# Mutating a minibinder against a YbgC/FadM thioesterase

The target is a YbgC/FadM family acyl-CoA thioesterase from an Omnitrophica bacterium.

Target sequence: MAHRLRRKIYYHDTDAGGVVYYANYLKHFEEARTEFLADNGVDINMLMQKGIWFVVKGIEVNYRKPARYSDLIDISTGITKLKHVSIDFLQEARKGDELLVSARTVLVCVDSGFRACQIPEEVEECLRK

Starting binder: SSRLRRAAEEVAEFLARQNGNARLLSLEIESDNRARIRLETPSGSEIDIRVSFDGGKLRFYSS

Here is the predicted structure of the unmutated complex.
Amino acid sequence: MAHRLRRKIYYHDTDAGGVVYYANYLKHFEEARTEFLADNGVDINMLMQKGIWFVVKGIEVNYRKPARYSDLIDISTGITKLKHVSIDFLQEARKGDELLVSARTVLVCVDSGFRACQIPEEVEECLRK
Amino acid sequence: SSRLRRAAEEVAEFLARQNGNARLLSLEIESDNRARIRLETPSGSEIDIRVSFDGGKLRFYSS
């Protein structure tokens, strides 16, 4: 299932050279994952209140081309693998048809002690549709 | 390099927030393209993060 989130690049996103900070993409991708999950019926805030978190276990980001102030970026989000304790995502940031940045992210489900735990069955069911 | 240091600092801040506002224990630049970040979660667990930034590719993994 694919999801798109459109964002505009603002001045505060960019460094002195006028290009988006590398780590700002981490924030943009995190926002997009949150919206993807919400659109699939998974409310991260509700899970947190139940002592369940999703944390980034690892990420690989490929910065192919820069984005600049006032660019309009489409961020696509999709799940590539769903395991009992983790979710693998593929995310891409595009300016029109041009791929600027791609990311592969592994989220791990953890409990309040930050130990790996099983993703609740109802959450898995929401994400397998 | 300055790009690696900046990226590692931003990764550390991002992951600290994601891990319950974990406390930064250390950030060490190991080479021109590798860094190590250590965080302490509120529960006292330590997260060890290896960061690499080479050829336009940023990777980090926690253990």

All structures and binding effects here are predictions, not measurements, and may be mistaken.

## R to S at position 3

Problem: The starting binder is our first parent. What does shortening this arginine in its first helix do?

Solution: Predicted binding is about the same, so the parent stays. Packing against target Y22 gives way to a backbone hydrogen bond with it, while binder E10 loses a hydrogen bond to target A23 and binder F14 leaves target K27.

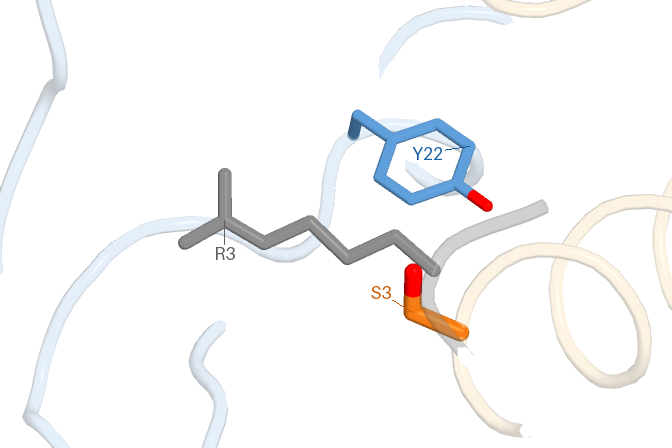
R to S at position 3 beside target Y22, with the old side chain gray, the new orange and target residues blue. Dashes in these pictures mark polar contacts in a single prediction; the discussion ignores those that don't recur across predictions.

## S to Q at position 63

Problem: Does a longer polar side chain at the binder's end matter?

Solution: The candidate is a comparable predicted binder and is set aside. Either residue only grazes target K57, although contacts shift elsewhere.

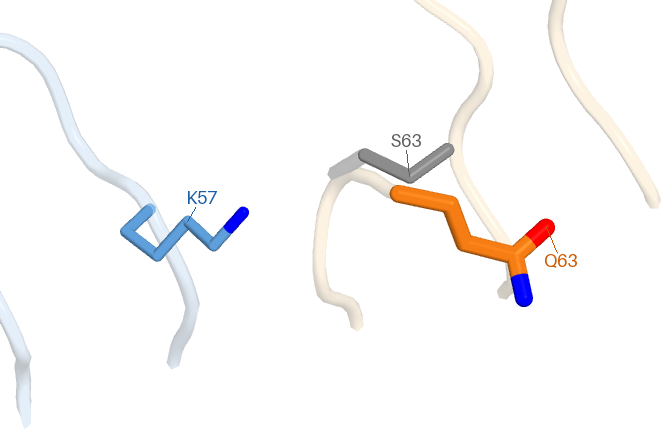
S to Q at position 63, with target K57.

## F to I at position 60

Problem: What if a branched side chain replaces this ring in the fourth strand?

Solution: This is a better predicted binder and becomes the parent. Isoleucine gives up target V56 but retains packing with L26 and I59, and the backbone hydrogen bond to I59. Binder S62 gains a hydrogen bond to the target's V56 backbone, while binder E10 loses its bond to target A23. Less bulk may let the strand settle more closely.

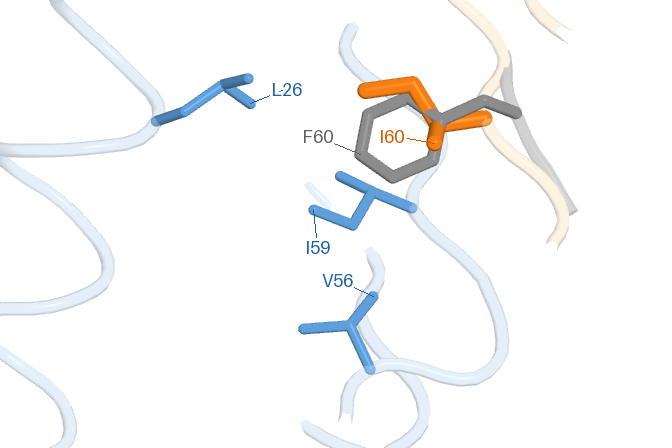
F to I at position 60, with target L26, V56 and I59.

## Q to T at position 18

Problem: How does threonine fare late in the first helix?

Solution: Predicted binding hardly moves, and glutamine stays. It rests against target E30, whereas the shorter threonine only brushes E30, F54 and V55, suggesting that this packing contributes little.

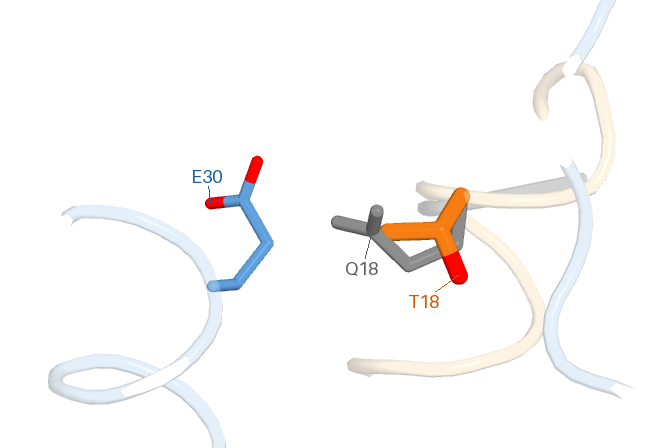
Q to T at position 18, with target E30.

## L to I at position 15

Problem: Does it matter where this helix side chain branches?

Solution: The two are similar predicted binders, so leucine remains. Both isomers give target V56 a hydrophobic partner.

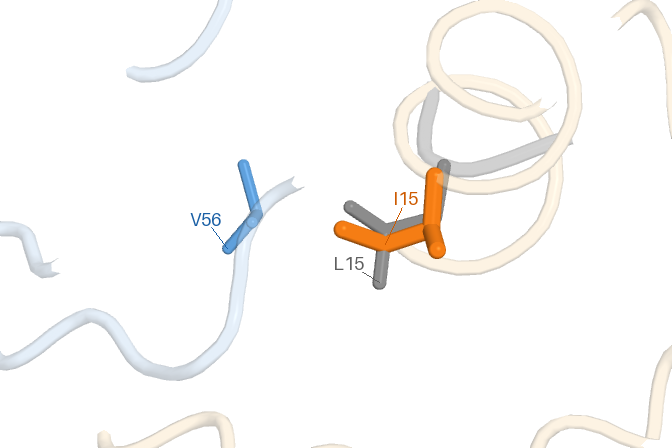
L to I at position 15, with target V56.

## R to L at position 59

Problem: What follows from removing this charge on the fourth strand?

Solution: Predicted binding holds level, and the parent stands. The salt bridge to target E60 disappears, but leucine still lies against that residue. An ion pair may earn little when water competes for both charges.

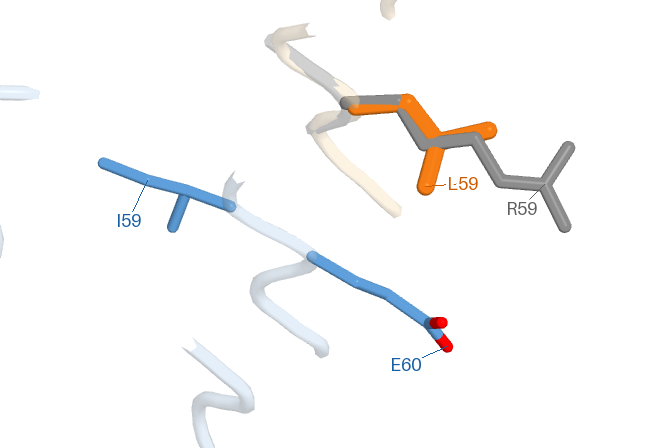
R to L at position 59, with target I59 and E60.

## G to M at position 20

Problem: What happens when a loop glycine acquires a long side chain?

Solution: The mutation gives a better predicted binder, our new parent. Glycine has no lasting target contact, while methionine reaches W53, V55, S112 and F114. Its flexible, nonpolar chain plausibly suits this largely hydrophobic patch. Nearby, binder N19 trades target F114 for a hydrogen bond to the V56 backbone, and binder Q18 and S45 pick up target V56 and F114, respectively.

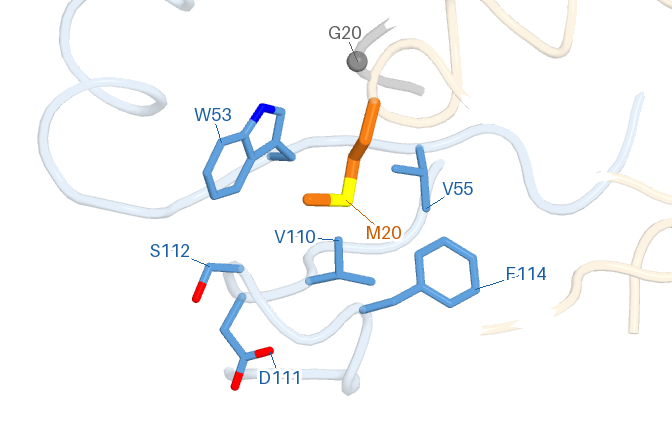
G to M at position 20, with target W53, V55, V110, D111, S112 and F114.

## Y to E at position 61

Problem: How does an acid compare with tyrosine on the fourth strand?

Solution: It makes an equivalent predicted binder and is not kept. Tyrosine leans on target K57; glutamate only skims K57 and G58, forming no salt bridge despite the lysine's opposite charge.

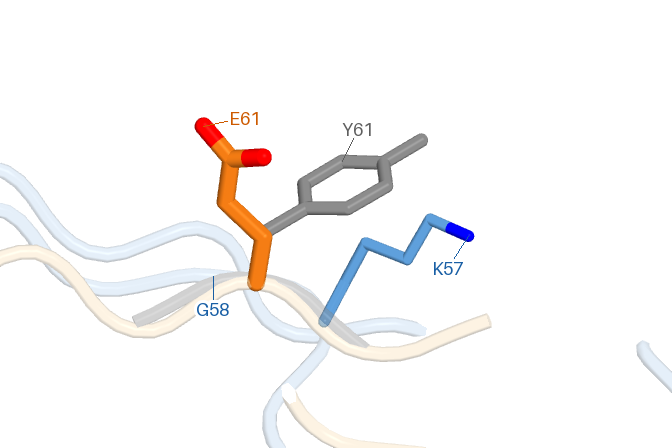
Y to E at position 61, with target K57 and G58.

## I to L at position 47

Problem: What does exchanging isomers in the third strand do?

Solution: Little changes in predicted binding, and isoleucine stays. Both residues meet target F114. Elsewhere, a hydrogen bond to target G113 appears, while bonds to the backbone of V56 and K57 are lost.

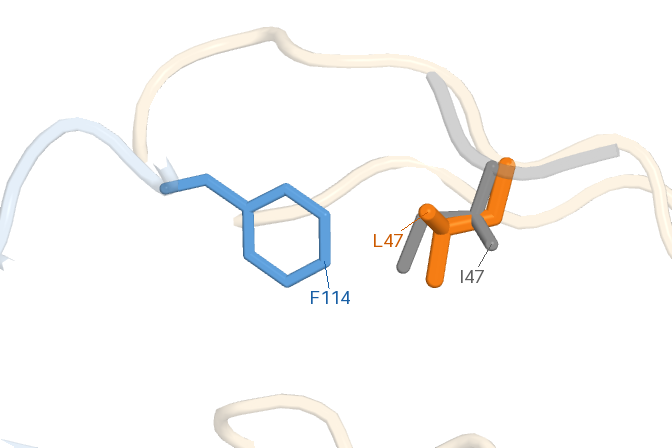
I to L at position 47, with target F114.

## A to L at position 7

Problem: What comes of enlarging this alanine in the first helix?

Solution: A better predicted binder results, and it takes over as parent. Alanine makes no consistent target contact. Leucine sits against target A23 and has a backbone hydrogen bond to target Y21, which binder E10 now also touches. Added nonpolar bulk may help seat the helix.

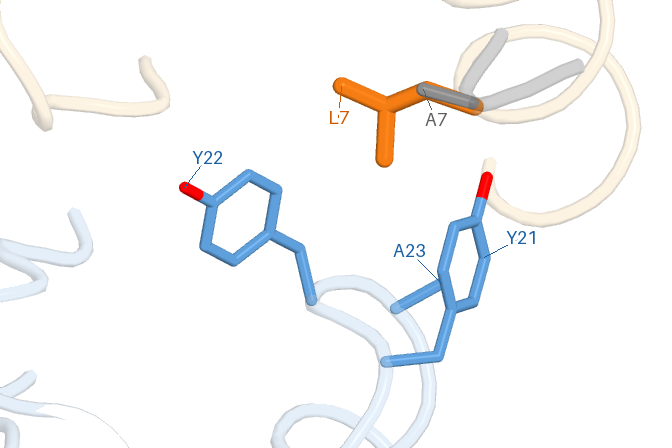
A to L at position 7, with target Y21, Y22 and A23.

## S to T at position 45

Problem: Does an extra methyl group on the third strand matter?

Solution: The candidate is on a par with the parent as a predicted binder, so serine remains. Both contact target F114, and the methyl finds no new partner.

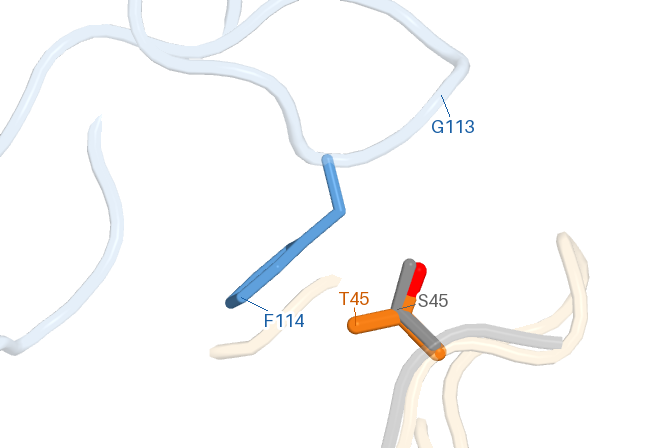
S to T at position 45, with target G113 and F114.

## F to Y at position 53

Problem: What if this third-strand ring carries a hydroxyl?

Solution: Predicted binding is essentially unchanged, and phenylalanine stays. Either ring nestles against target Y22 and Y63, with no new hydrogen bond to the target.

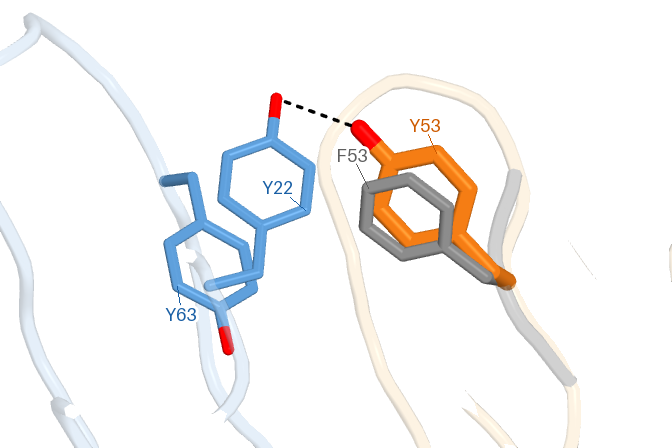
F to Y at position 53, with target Y22 and Y63.

## S to Y at position 43

Problem: How does a large aromatic residue fare in this loop?

Solution: It yields a similar predicted binder and is left behind. Serine touches target G113 and hydrogen-bonds to its backbone; tyrosine instead meets target W53 and S112. Binder S45 takes up bonding to G113, while binder T41 loses target F114, so gains and losses may cancel.

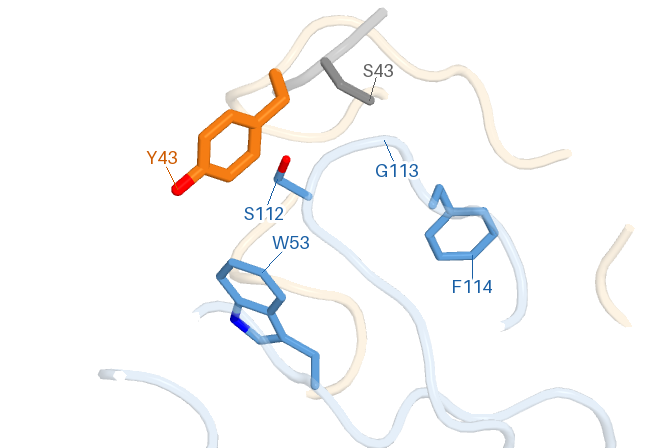
S to Y at position 43, with target W53, S112, G113 and F114.

## L to M at position 58

Problem: What does an unbranched chain do here in the fourth strand?

Solution: The candidate is neither a better nor a poorer predicted binder, and leucine remains. Side-chain packing shifts from target V61 to L26, while contact with Y63 and the backbone hydrogen bond to V61 persist.

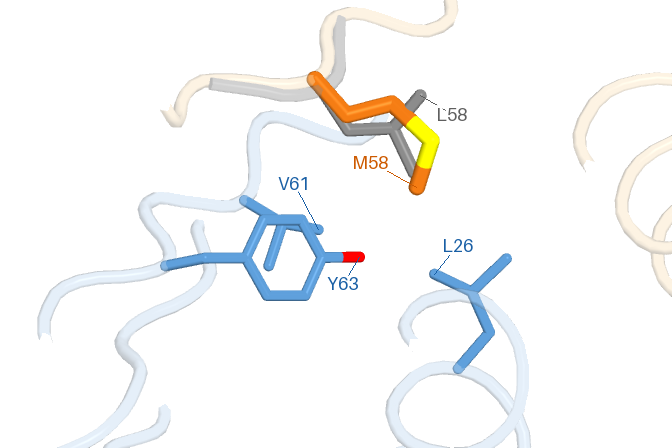
L to M at position 58, with target L26, V61 and Y63.

## F to I at position 53

Problem: What if this position loses its ring altogether?

Solution: Predicted binding stays about level, and the parent is retained. Isoleucine keeps target Y22 but loses Y63, suggesting that an aromatic ring is dispensable here.

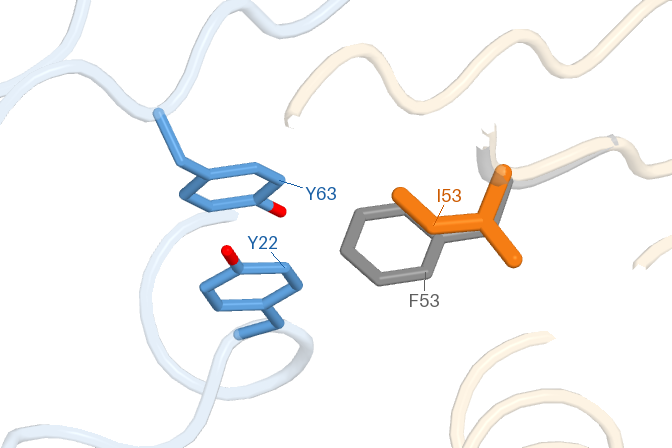
F to I at position 53, with target Y22 and Y63.

## R to W at position 6

Problem: How does tryptophan compare with arginine early in the helix?

Solution: They make comparable predicted binders, so arginine stays. Both lie against target Y21, though with tryptophan, binder L7 and E10 lose their contacts to that tyrosine.

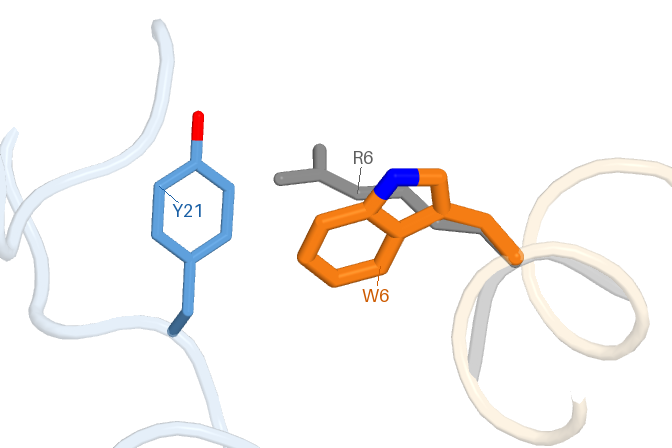
R to W at position 6, with target Y21.

## R to K at position 6

Problem: And what of lysine, which preserves the charge?

Solution: Predicted binding is again much the same, and the mutation is dropped. Lysine keeps the packing with target Y21 and adds a hydrogen bond, but the Y21 contacts of binder L7 and E10 vanish here too.

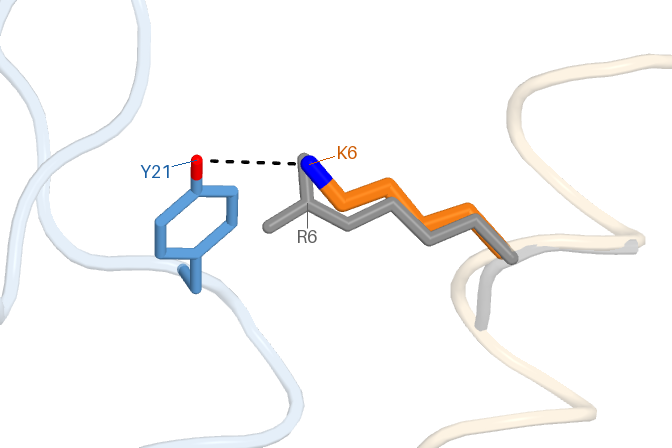
R to K at position 6, with target Y21.

## I to V at position 60

Problem: What happens if this strand residue shrinks further?

Solution: Valine gives a roughly equal predicted binder, so isoleucine remains. Packing with target I59 goes, as does that of binder L58 with target Y63. The backbone hydrogen bond to I59 survives and may matter more.

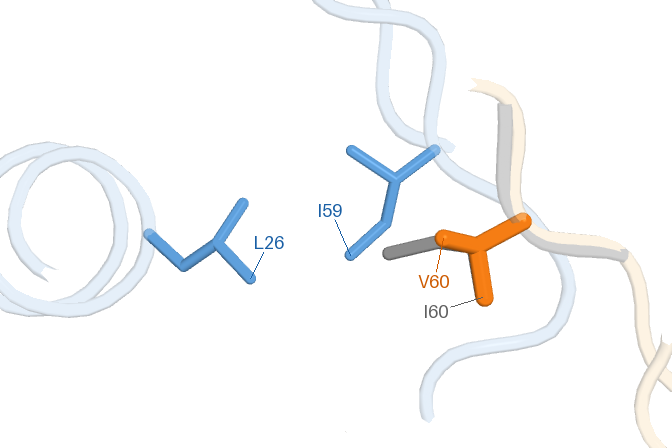
I to V at position 60, with target L26 and I59.

## K to A at position 57

Problem: What does trimming this fourth-strand lysine do?

Solution: It leaves predicted binding about where it is, and the parent stands. Lysine rests on target N62, whereas alanine scarcely reaches V61 or N62, and binder L58 shifts its packing from target V61 to L26. The long side chain appears optional.

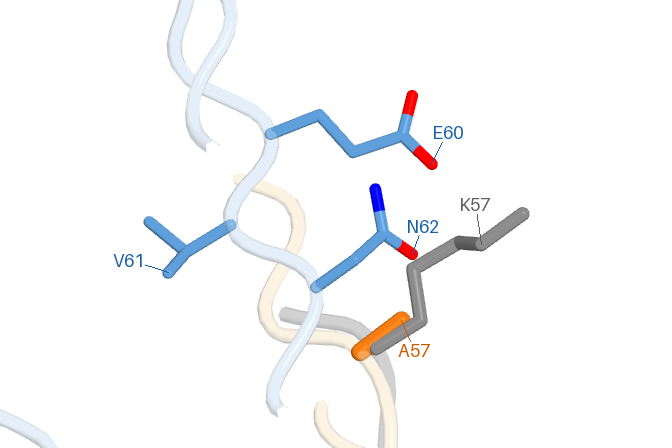
K to A at position 57, with target E60, V61 and N62.

## What the target wants from a binder

The best design, a far better predicted binder than the start, carries F to I at position 60, G to M at position 20 and A to L at position 7. Its interface is modelled with confidence.

Final binder: SSRLRRLAEEVAEFLARQNMNARLLSLEIESDNRARIRLETPSGSEIDIRVSFDGGKLRIYSS

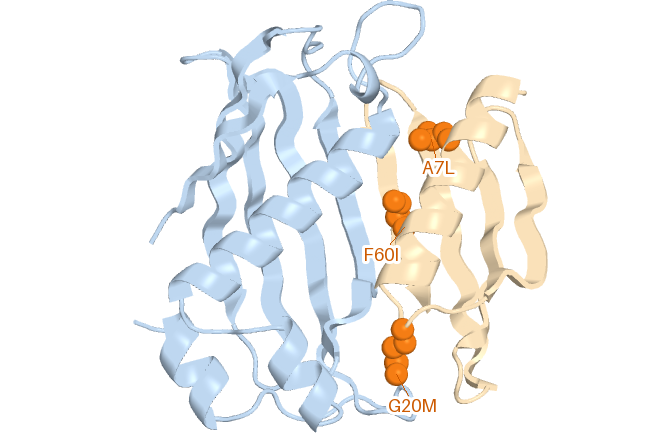
The final complex, with the target pale blue, the binder pale orange and the mutated side chains as orange spheres.

The predictions favor a binder strand that pairs with the target's backbone: binder G56, L58, I60 and S62 hydrogen-bond to target Y63, V61, I59 and K57, respectively. At binder position 60 they prefer a compact, branched side chain, isoleucine or valine, and argue against phenylalanine.

They also favor hydrophobic reach at two sites: methionine at binder position 20 against target W53, V55 and F114, and leucine at position 7 against target A23. The tiny glycine and alanine that leave these surfaces unreached are best avoided.

Binder positions 15, 47, 53 and 58 supply further packing and accept the hydrophobic or aromatic alternatives tried. Binder F14 covers target L26, K27 and E30, but its importance is untested. The models show no clear preference for charge at binder positions 6, 57, 59 or 61, and no clear reward for extra bulk at 6, 43 or 45, which already touch the target.